Substitutions in a nanobody against a Plantibacter NIPSNAP family protein

The target was a NIPSNAP family containing protein from Plantibacter.

Target sequence: MITIHLRYRIDPEQLDTFTEYGRRWIRLVNRLGGDHHGYFLPAEGDNDEAFALFTFPSLAAYEQYRIAAETDPECIEAYELVRGTGCILRFERRFQRPLFGDERDEESQA

Starting nanobody, numbered sequentially along the chain: QVQLVETGGGLVQPGGSLRLSCTASGFTLSDNINTWYRQAPGKQRELVAVIARMSDKTNYTDSVRGRFTISRDNTKNMVYLQMNSLKPEDTAVYYCNVLLNPSWGQGTQVTVSS

Computed backbone of the complex, before any changes:
């Protein structure tokens, strides 16, 4: 299994737009073969950073998700929410092996 | 300084064909997800066709599937929309763009009438 960690720098004045973007991507990642662990929005401290975490069975599965999303109408609509808004200033993508501390860790051994 | 230019529109009879072209300055179209949109009078701009960056995969809105074909020529930095079996309801201004680009070109008018 591979977990994708997205770190976002966002415009805090557009947190509502970012929240809807995140809501849509939770559903879209799950529909396209992932297991989304949620978006983590600013609460206390810095007001301009957010994170998202989701897991795929492999890097190959993640790549197929990326390809499918490029022409998926709902994915394009989600991108339309943020087109030209400046809501997402930049992001980083990291690839990590998950350690959940439960039965899901046994799936990565298959 | 991204600039998109749409060409190839015109007046055509129902059942006719047109080929639209999209050129860009300031960036490489093949590094991006390429799209065609259209906007009819009094309507919202709608997605018509998309071609992936990472593969040759394409997709279309249901009303044009089987009649329109999006394609790309990476050596010329051009994207095309071949429109066959045109219907009056295809009348609109057609725009090309890449995903997330906030700037739109002037578009090219397609008019389908008898």
């Amino acid at each position: 299994m591979i977990t994708i960690h997205l770190r976002y720098r966002i415009d805090p004045e557009q947190l509502d737009t970012f929240t809807e973007y995140g809501r849509r991507w939770i559903r879209l990642v799950n529909r396209l073969g992932g297991d989304h662990h949620g978006y983590f929005l600013p609460a206390e401290g810095d007001n301009d950073e957010a994170f998202a975490l989701f897991t795929f069975p492999s890097l190959a599965a993640y790549e197929q998700y990326r390809i499918a999303a490029e022409t998926d109408p709902e994915c394009i609509e989600a991108y339309e929410l943020v087109r030209g808004t400046g809501c997402i200033l930049r992001f980083e993508r990291r690839f990590q092996r998950p350690l959940f501390g439960d039965e899901r860790d046994e799936e990565s051994q298959a | 300084q991204v600039q998109l230019v749409e060409t190839g529109g015109g007046l055509v009879q129902p059942g006719g064909s047109l080929r639209l072209s999209c050129t860009a300055s300031g960036f490489t179209l093949s590094d991006n997800i390429n799209t065609w949109y259209r906007q009819a009078p009094g309507k919202q701009r709608e997605l018509v066709a998309v071609i992936a960056r990472m593969s040759d995969k394409t997709n279309y809105t249901d009303s044009v599937r089987g009649r329109f074909t999006i394609s790309r020529d990476n050596t010329k930095n051009m994207v095309y929309l071949q429109m066959n079996s045109l219907k009056p309801e295809d009348t609109a201004v057609y725009y090309c763009n890449v995903l997330l680009n906030p700037s739109w070109g002037q578009g090219t008018q397609v008019t389908v009438s008898s």

All structures and binding effects described here were computed, and none were measured.

The first design changed Arg53 to Thr in the nanobody's CDR2, and the result was a predicted loss. Arg53 had formed a salt bridge with target Glu70, though it also lay near the like charge of target Arg66. Thr kept the backbone hydrogen bond to Glu70 and added a neutral one, while binder Leu47 picked up target Pro73. These contacts apparently did not make up for the salt bridge.

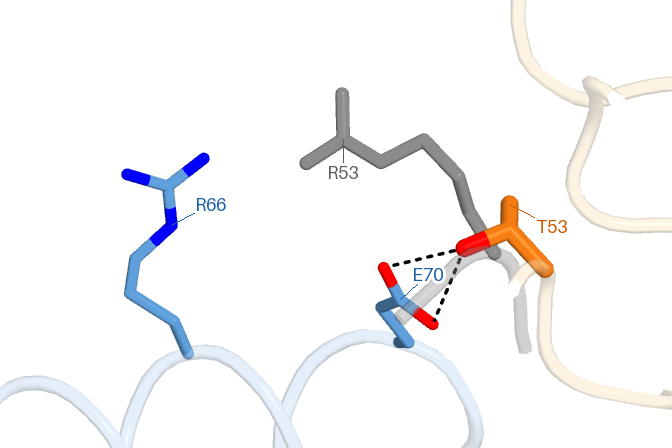
Arg53 to Thr beside target Arg66 and Glu70, with the old side chain in gray, the new one in orange and target residues in blue. The close-ups each come from a single predicted structure, whose polar contacts are dashed; some don't hold up in repeat predictions, and the text doesn't count them.

Thr58 to Asp, also in CDR2, left predicted binding essentially unchanged. Both side chains only grazed target Thr71, so the added charge probably had little to act on. The starting sequence remained the parent.

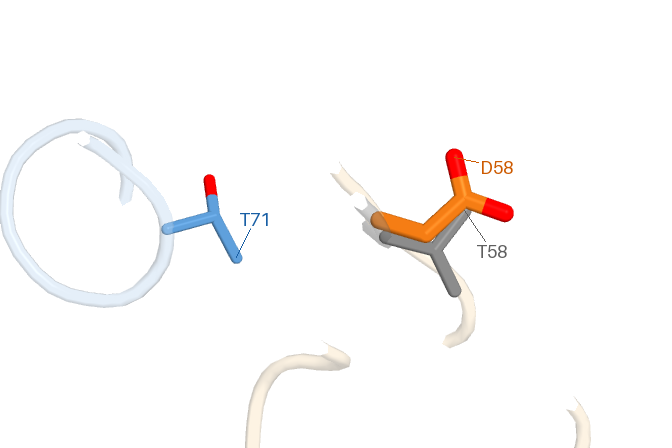
Thr58 to Asp, shown with target Thr71.

Changing Asp56 to Asn in the same loop made no appreciable predicted difference and was not kept. Neither residue held a lasting contact with the target, which likely explains why removing the charge mattered so little.

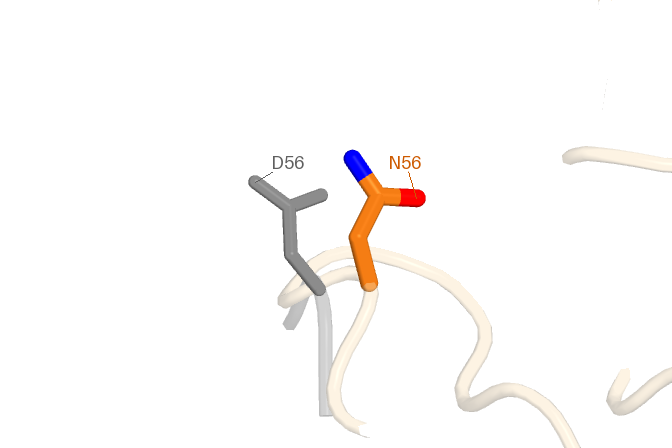
Asp56 to Asn, with no target residue close enough to be drawn.

The next design combined Val50 to Thr, Arg53 to Tyr and Met54 to Asp in CDR2 with Leu99 to Ile in CDR3. It gave a large predicted loss, and the nanobody could not be placed reliably on the target. In the parent, Val50 and Leu99 both lay against target Ile76, and Met54 against Ile67 and Glu70. Removing the Arg53 salt bridge while putting an acid near Glu70 may have been costly, but no single substitution could be blamed.

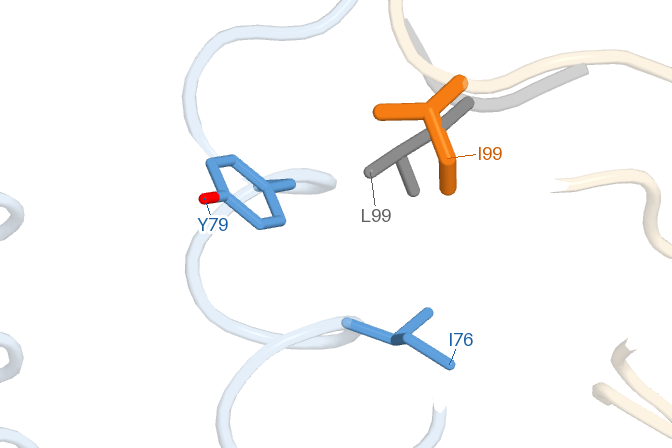
Leu99 to Ile with target Ile76 and Tyr79, the variant laid onto the parent's pose.

Leu99 to Phe, made alone, produced a predicted loss. The ring rested against target Ile76 and Tyr79 just as Leu had, but neighboring binder Val98 lost its backbone hydrogen bond to target Arg83. The rigid ring may have nudged CDR3 out of position.

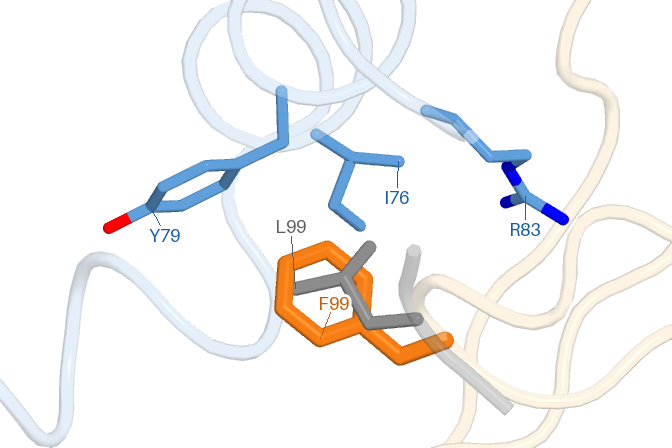
Leu99 to Phe among target Ile76, Tyr79 and Arg83.

Arg53 to Ile, Leu99 to Phe and Pro102 to Leu together brought a large predicted loss. No dependable binding mode emerged, so the new contacts could not be read. Ile cannot form a salt bridge with target Glu70, and Phe99 had already been unfavorable alone. The share of CDR3 position 102, at the edge of target Arg83 and Gly84, was unclear.

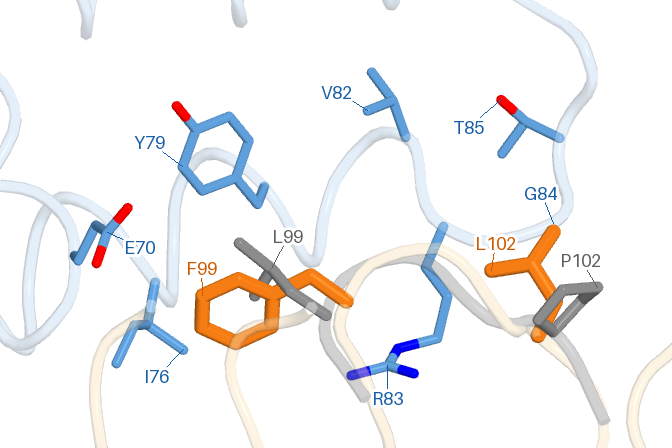
Leu99 to Phe and Pro102 to Leu, laid onto the parent's pose, with target residues including Ile76, Tyr79, Arg83 and Gly84.

A design with Met54 to Pro, Lys57 to Leu and Leu100 to Phe showed a large predicted loss. Pro54 gave up the contacts with target Ile67 and Glu70, including a backbone hydrogen bond. Leu57 stayed peripheral, and Phe100 kept the CDR3 contact with target Tyr79. Proline restricts the backbone and has no amide hydrogen, so it may have distorted CDR2, although its effect was not isolated.

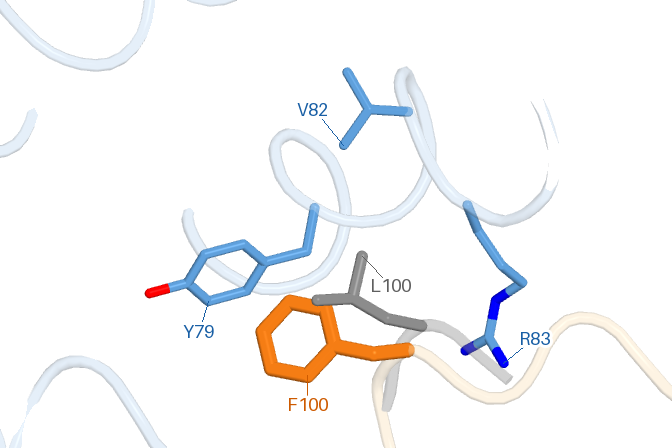
Leu100 to Phe, shown with target Tyr79, Val82 and Arg83.

With Met54 to Trp alone, predicted binding stayed about level, and the parent was retained. Trp made no persistent contact in place of those Met had with target Ile67 and Glu70. The contacts did not explain this tolerance, but it suggested that losing them was not the whole problem in the Pro54 design.

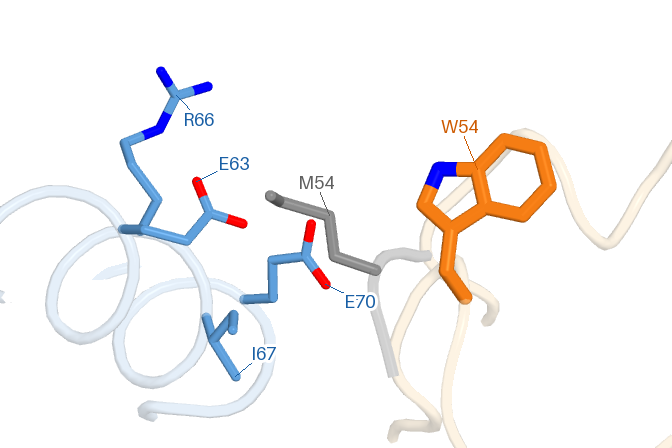
Met54 to Trp near target Glu63, Arg66, Ile67 and Glu70.

Pro102 to Leu on its own led to a predicted loss. Leu102 and binder Asn97 gained hydrogen bonds to target Arg83, and binder Asn101 met target Gly84. However, binder Tyr37 and Val98 lost their hydrogen bonds to Arg83, and binder Leu100 left target Tyr79. Although Pro102 scarcely reached the target, it probably held CDR3 in a useful shape.

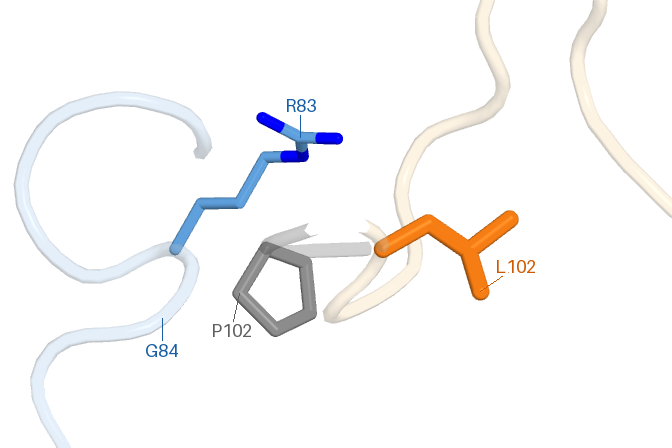
Pro102 to Leu beside target Arg83 and Gly84.

Ile51 to Arg and Ala52 to Ile in CDR2 were then joined with Leu99 to Tyr and Leu100 to Trp in CDR3. The predicted loss was large, and the complex had no trustworthy arrangement. All four side chains grew, two at the margin of target Thr71 and two at target Tyr79. Crowding was a plausible cause, though it could not be traced to one position.

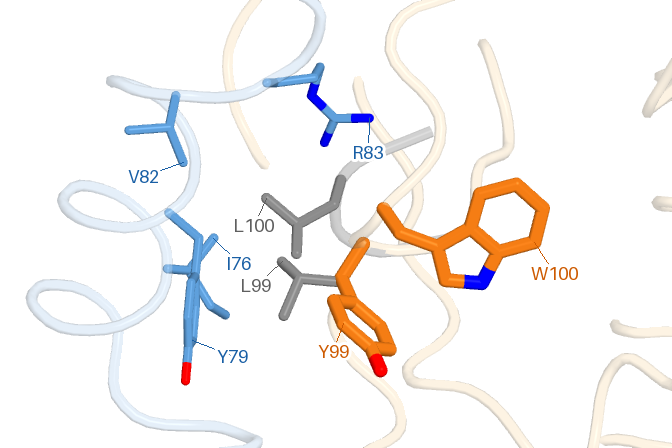
Leu99 to Tyr and Leu100 to Trp, laid onto the parent's pose, with target Ile76, Tyr79, Val82 and Arg83.

Combining Ala52 to Gly, Arg53 to Thr, Lys57 to Leu and Leu100 to Phe resulted in a predicted loss. Gly52 and Leu57 only brushed the target, and Phe100 stayed against target Tyr79. Thr53 again traded the salt bridge to target Glu70 for a hydrogen bond. That substitution had been unfavorable alone and could account for the outcome.

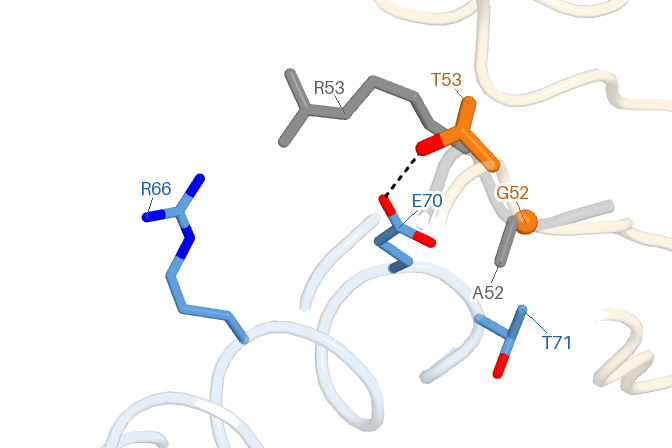
Arg53 to Thr and Ala52 to Gly with target Arg66, Glu70 and Thr71.

Ile33 to Val, in CDR1, gave a predicted gain, and this design became the parent. Both residues sat against target Glu70, so the contacts offered no clear explanation. Val is one carbon smaller and may have fitted more comfortably beside the glutamate.

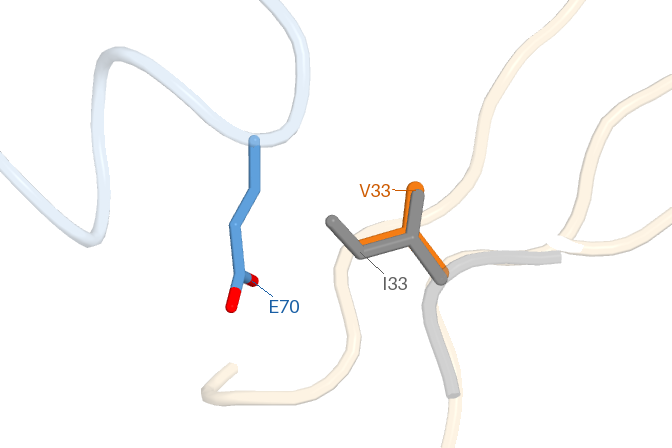
Ile33 to Val next to target Glu70.

On the Val33 parent, Ala52 to Gly, Val98 to Ile and Leu99 to Arg yielded a predicted gain, and all three were carried forward. Gly52 remained marginal, and Ile98 preserved the backbone hydrogen bond to target Arg83. Arg99 let go of target Ile76 but stayed against Tyr79, while binder Met54 gained contact with target Arg66. A flexible, positive side chain may suit this acidic stretch of the target, but the three effects were not separated.

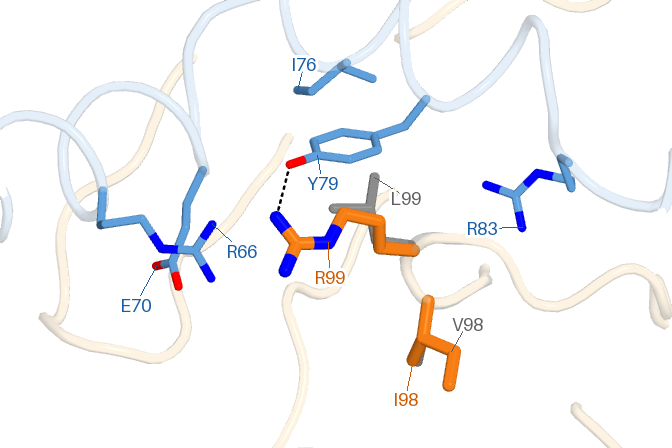
Leu99 to Arg and Val98 to Ile with target Arg66, Glu70, Ile76, Tyr79 and Arg83.

Asp31 to Thr in CDR1, with Arg53 to Ser, Met54 to Arg and Lys57 to Leu in CDR2, came out as a predicted gain, making this the new parent. Ser53 hydrogen-bonded to target Glu70 in place of the salt bridge. Arg54 kept the contacts of Met and formed a salt bridge with target Glu63, despite the like charge of target Arg66 nearby. Thr31 stayed clear of the target, Leu57 touched target Thr71 more lightly than Lys had, and binder Asn97 met target Arg83. The new salt bridge may have offset the lost one, a compensation the Thr53 designs had lacked, though Arg54 was not tested alone.

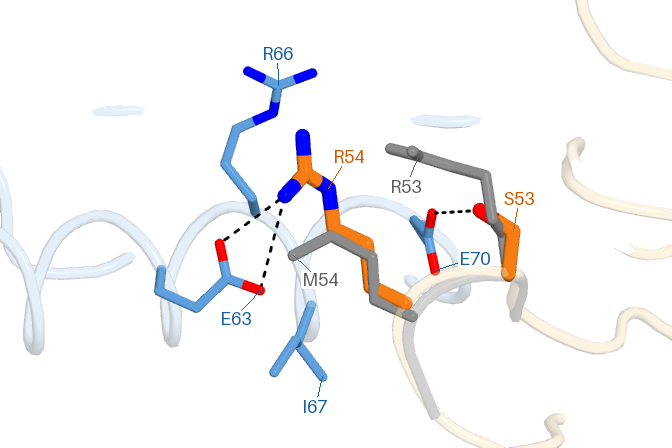
Met54 to Arg and Arg53 to Ser with target Glu63, Arg66, Ile67 and Glu70.

Ser55 to Gly and Asn59 to Leu in CDR2, together with Leu100 to Ile, caused a large predicted loss. Leu59 touched target Thr71 and Pro73 but could not reproduce the hydrogen bond from Asn to the Thr71 backbone. Ile100 lost target Tyr79, and Gly55 drew away from the target. Binder Val50 also left Thr71, and binder Arg54 no longer lay against target Arg66 and Glu70, suggesting that both loops had loosened.

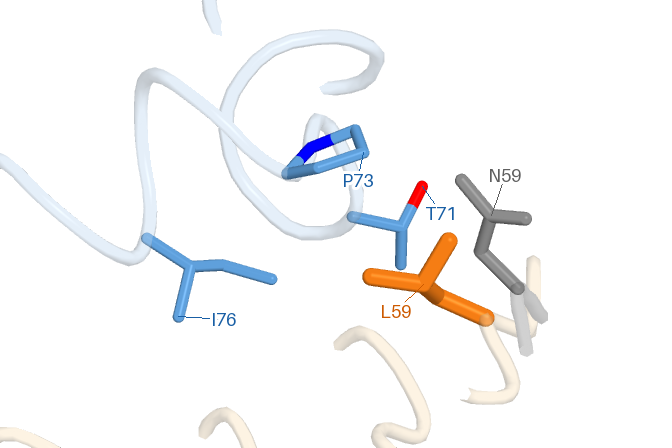
Asn59 to Leu with target Thr71, Pro73 and Ile76.

Val50 to Met, Gly52 to Pro and Asn59 to Lys, all in CDR2, gave a large predicted loss, with no credible placement of the nanobody. In the parent, Val50 had fitted against target Thr71 and Ile76, and Asn59 had bonded to the Thr71 backbone. Two longer side chains and a stiffened backbone may have disrupted that fit, but their separate roles were unknown.

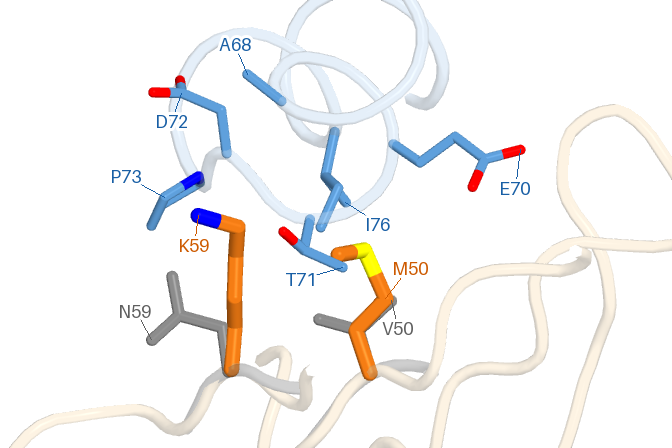
Val50 to Met and Asn59 to Lys, laid onto the parent's pose, with target residues including Thr71, Pro73 and Ile76.

The best design overall carried Thr31, Val33, Gly52, Ser53, Arg54, Leu57, Ile98 and Arg99. It showed a large predicted gain over the start, with a confidently modelled interface in which Arg99 also hydrogen-bonded to the backbone of target Glu70.

Final sequence: QVQLVETGGGLVQPGGSLRLSCTASGFTLSTNVNTWYRQAPGKQRELVAVIGSRSDLTNYTDSVRGRFTISRDNTKNMVYLQMNSLKPEDTAVYYCNIRLNPSWGQGTQVTVSS

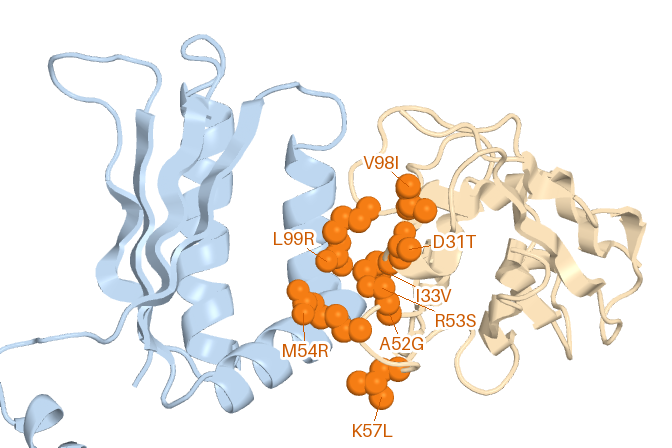
The whole final complex, with the target in pale blue, the binder in pale orange and side chains that differ from the start as orange spheres.

The predictions favored a binder that covered the helical surface from target Glu63 to Glu80 and held the adjoining loop at Arg83. Around target Glu70, they favored a small hydrophobic Val at binder position 33, backbone hydrogen bonds from positions 53 and 54, and a positive charge in CDR2. That charge came either from Arg53 pairing with Glu70 or, in the best design, from Arg54 pairing with target Glu63 beside a small polar Ser53.

Target Thr71 and Ile76 were met by the binder's aliphatic Leu47 and Val50 and the hydrogen-bonding Asn59, and target Tyr79 by binder Arg99 and Leu100. Target Arg83 was held by the backbone of binder positions 98 and 101 and by framework Trp104 and Tyr37, the latter also bonding to target Glu80. Binder positions 56 and 58 tolerated the charge changes tried.

The predictions disfavored Phe at binder position 99, Leu in place of Pro102, and removal of the Arg53 salt bridge without a replacement. Prolines in CDR2 and substitutions at Val50 or Asn59 appeared only in combinations with large predicted losses, so they warrant caution, although their individual costs were not established.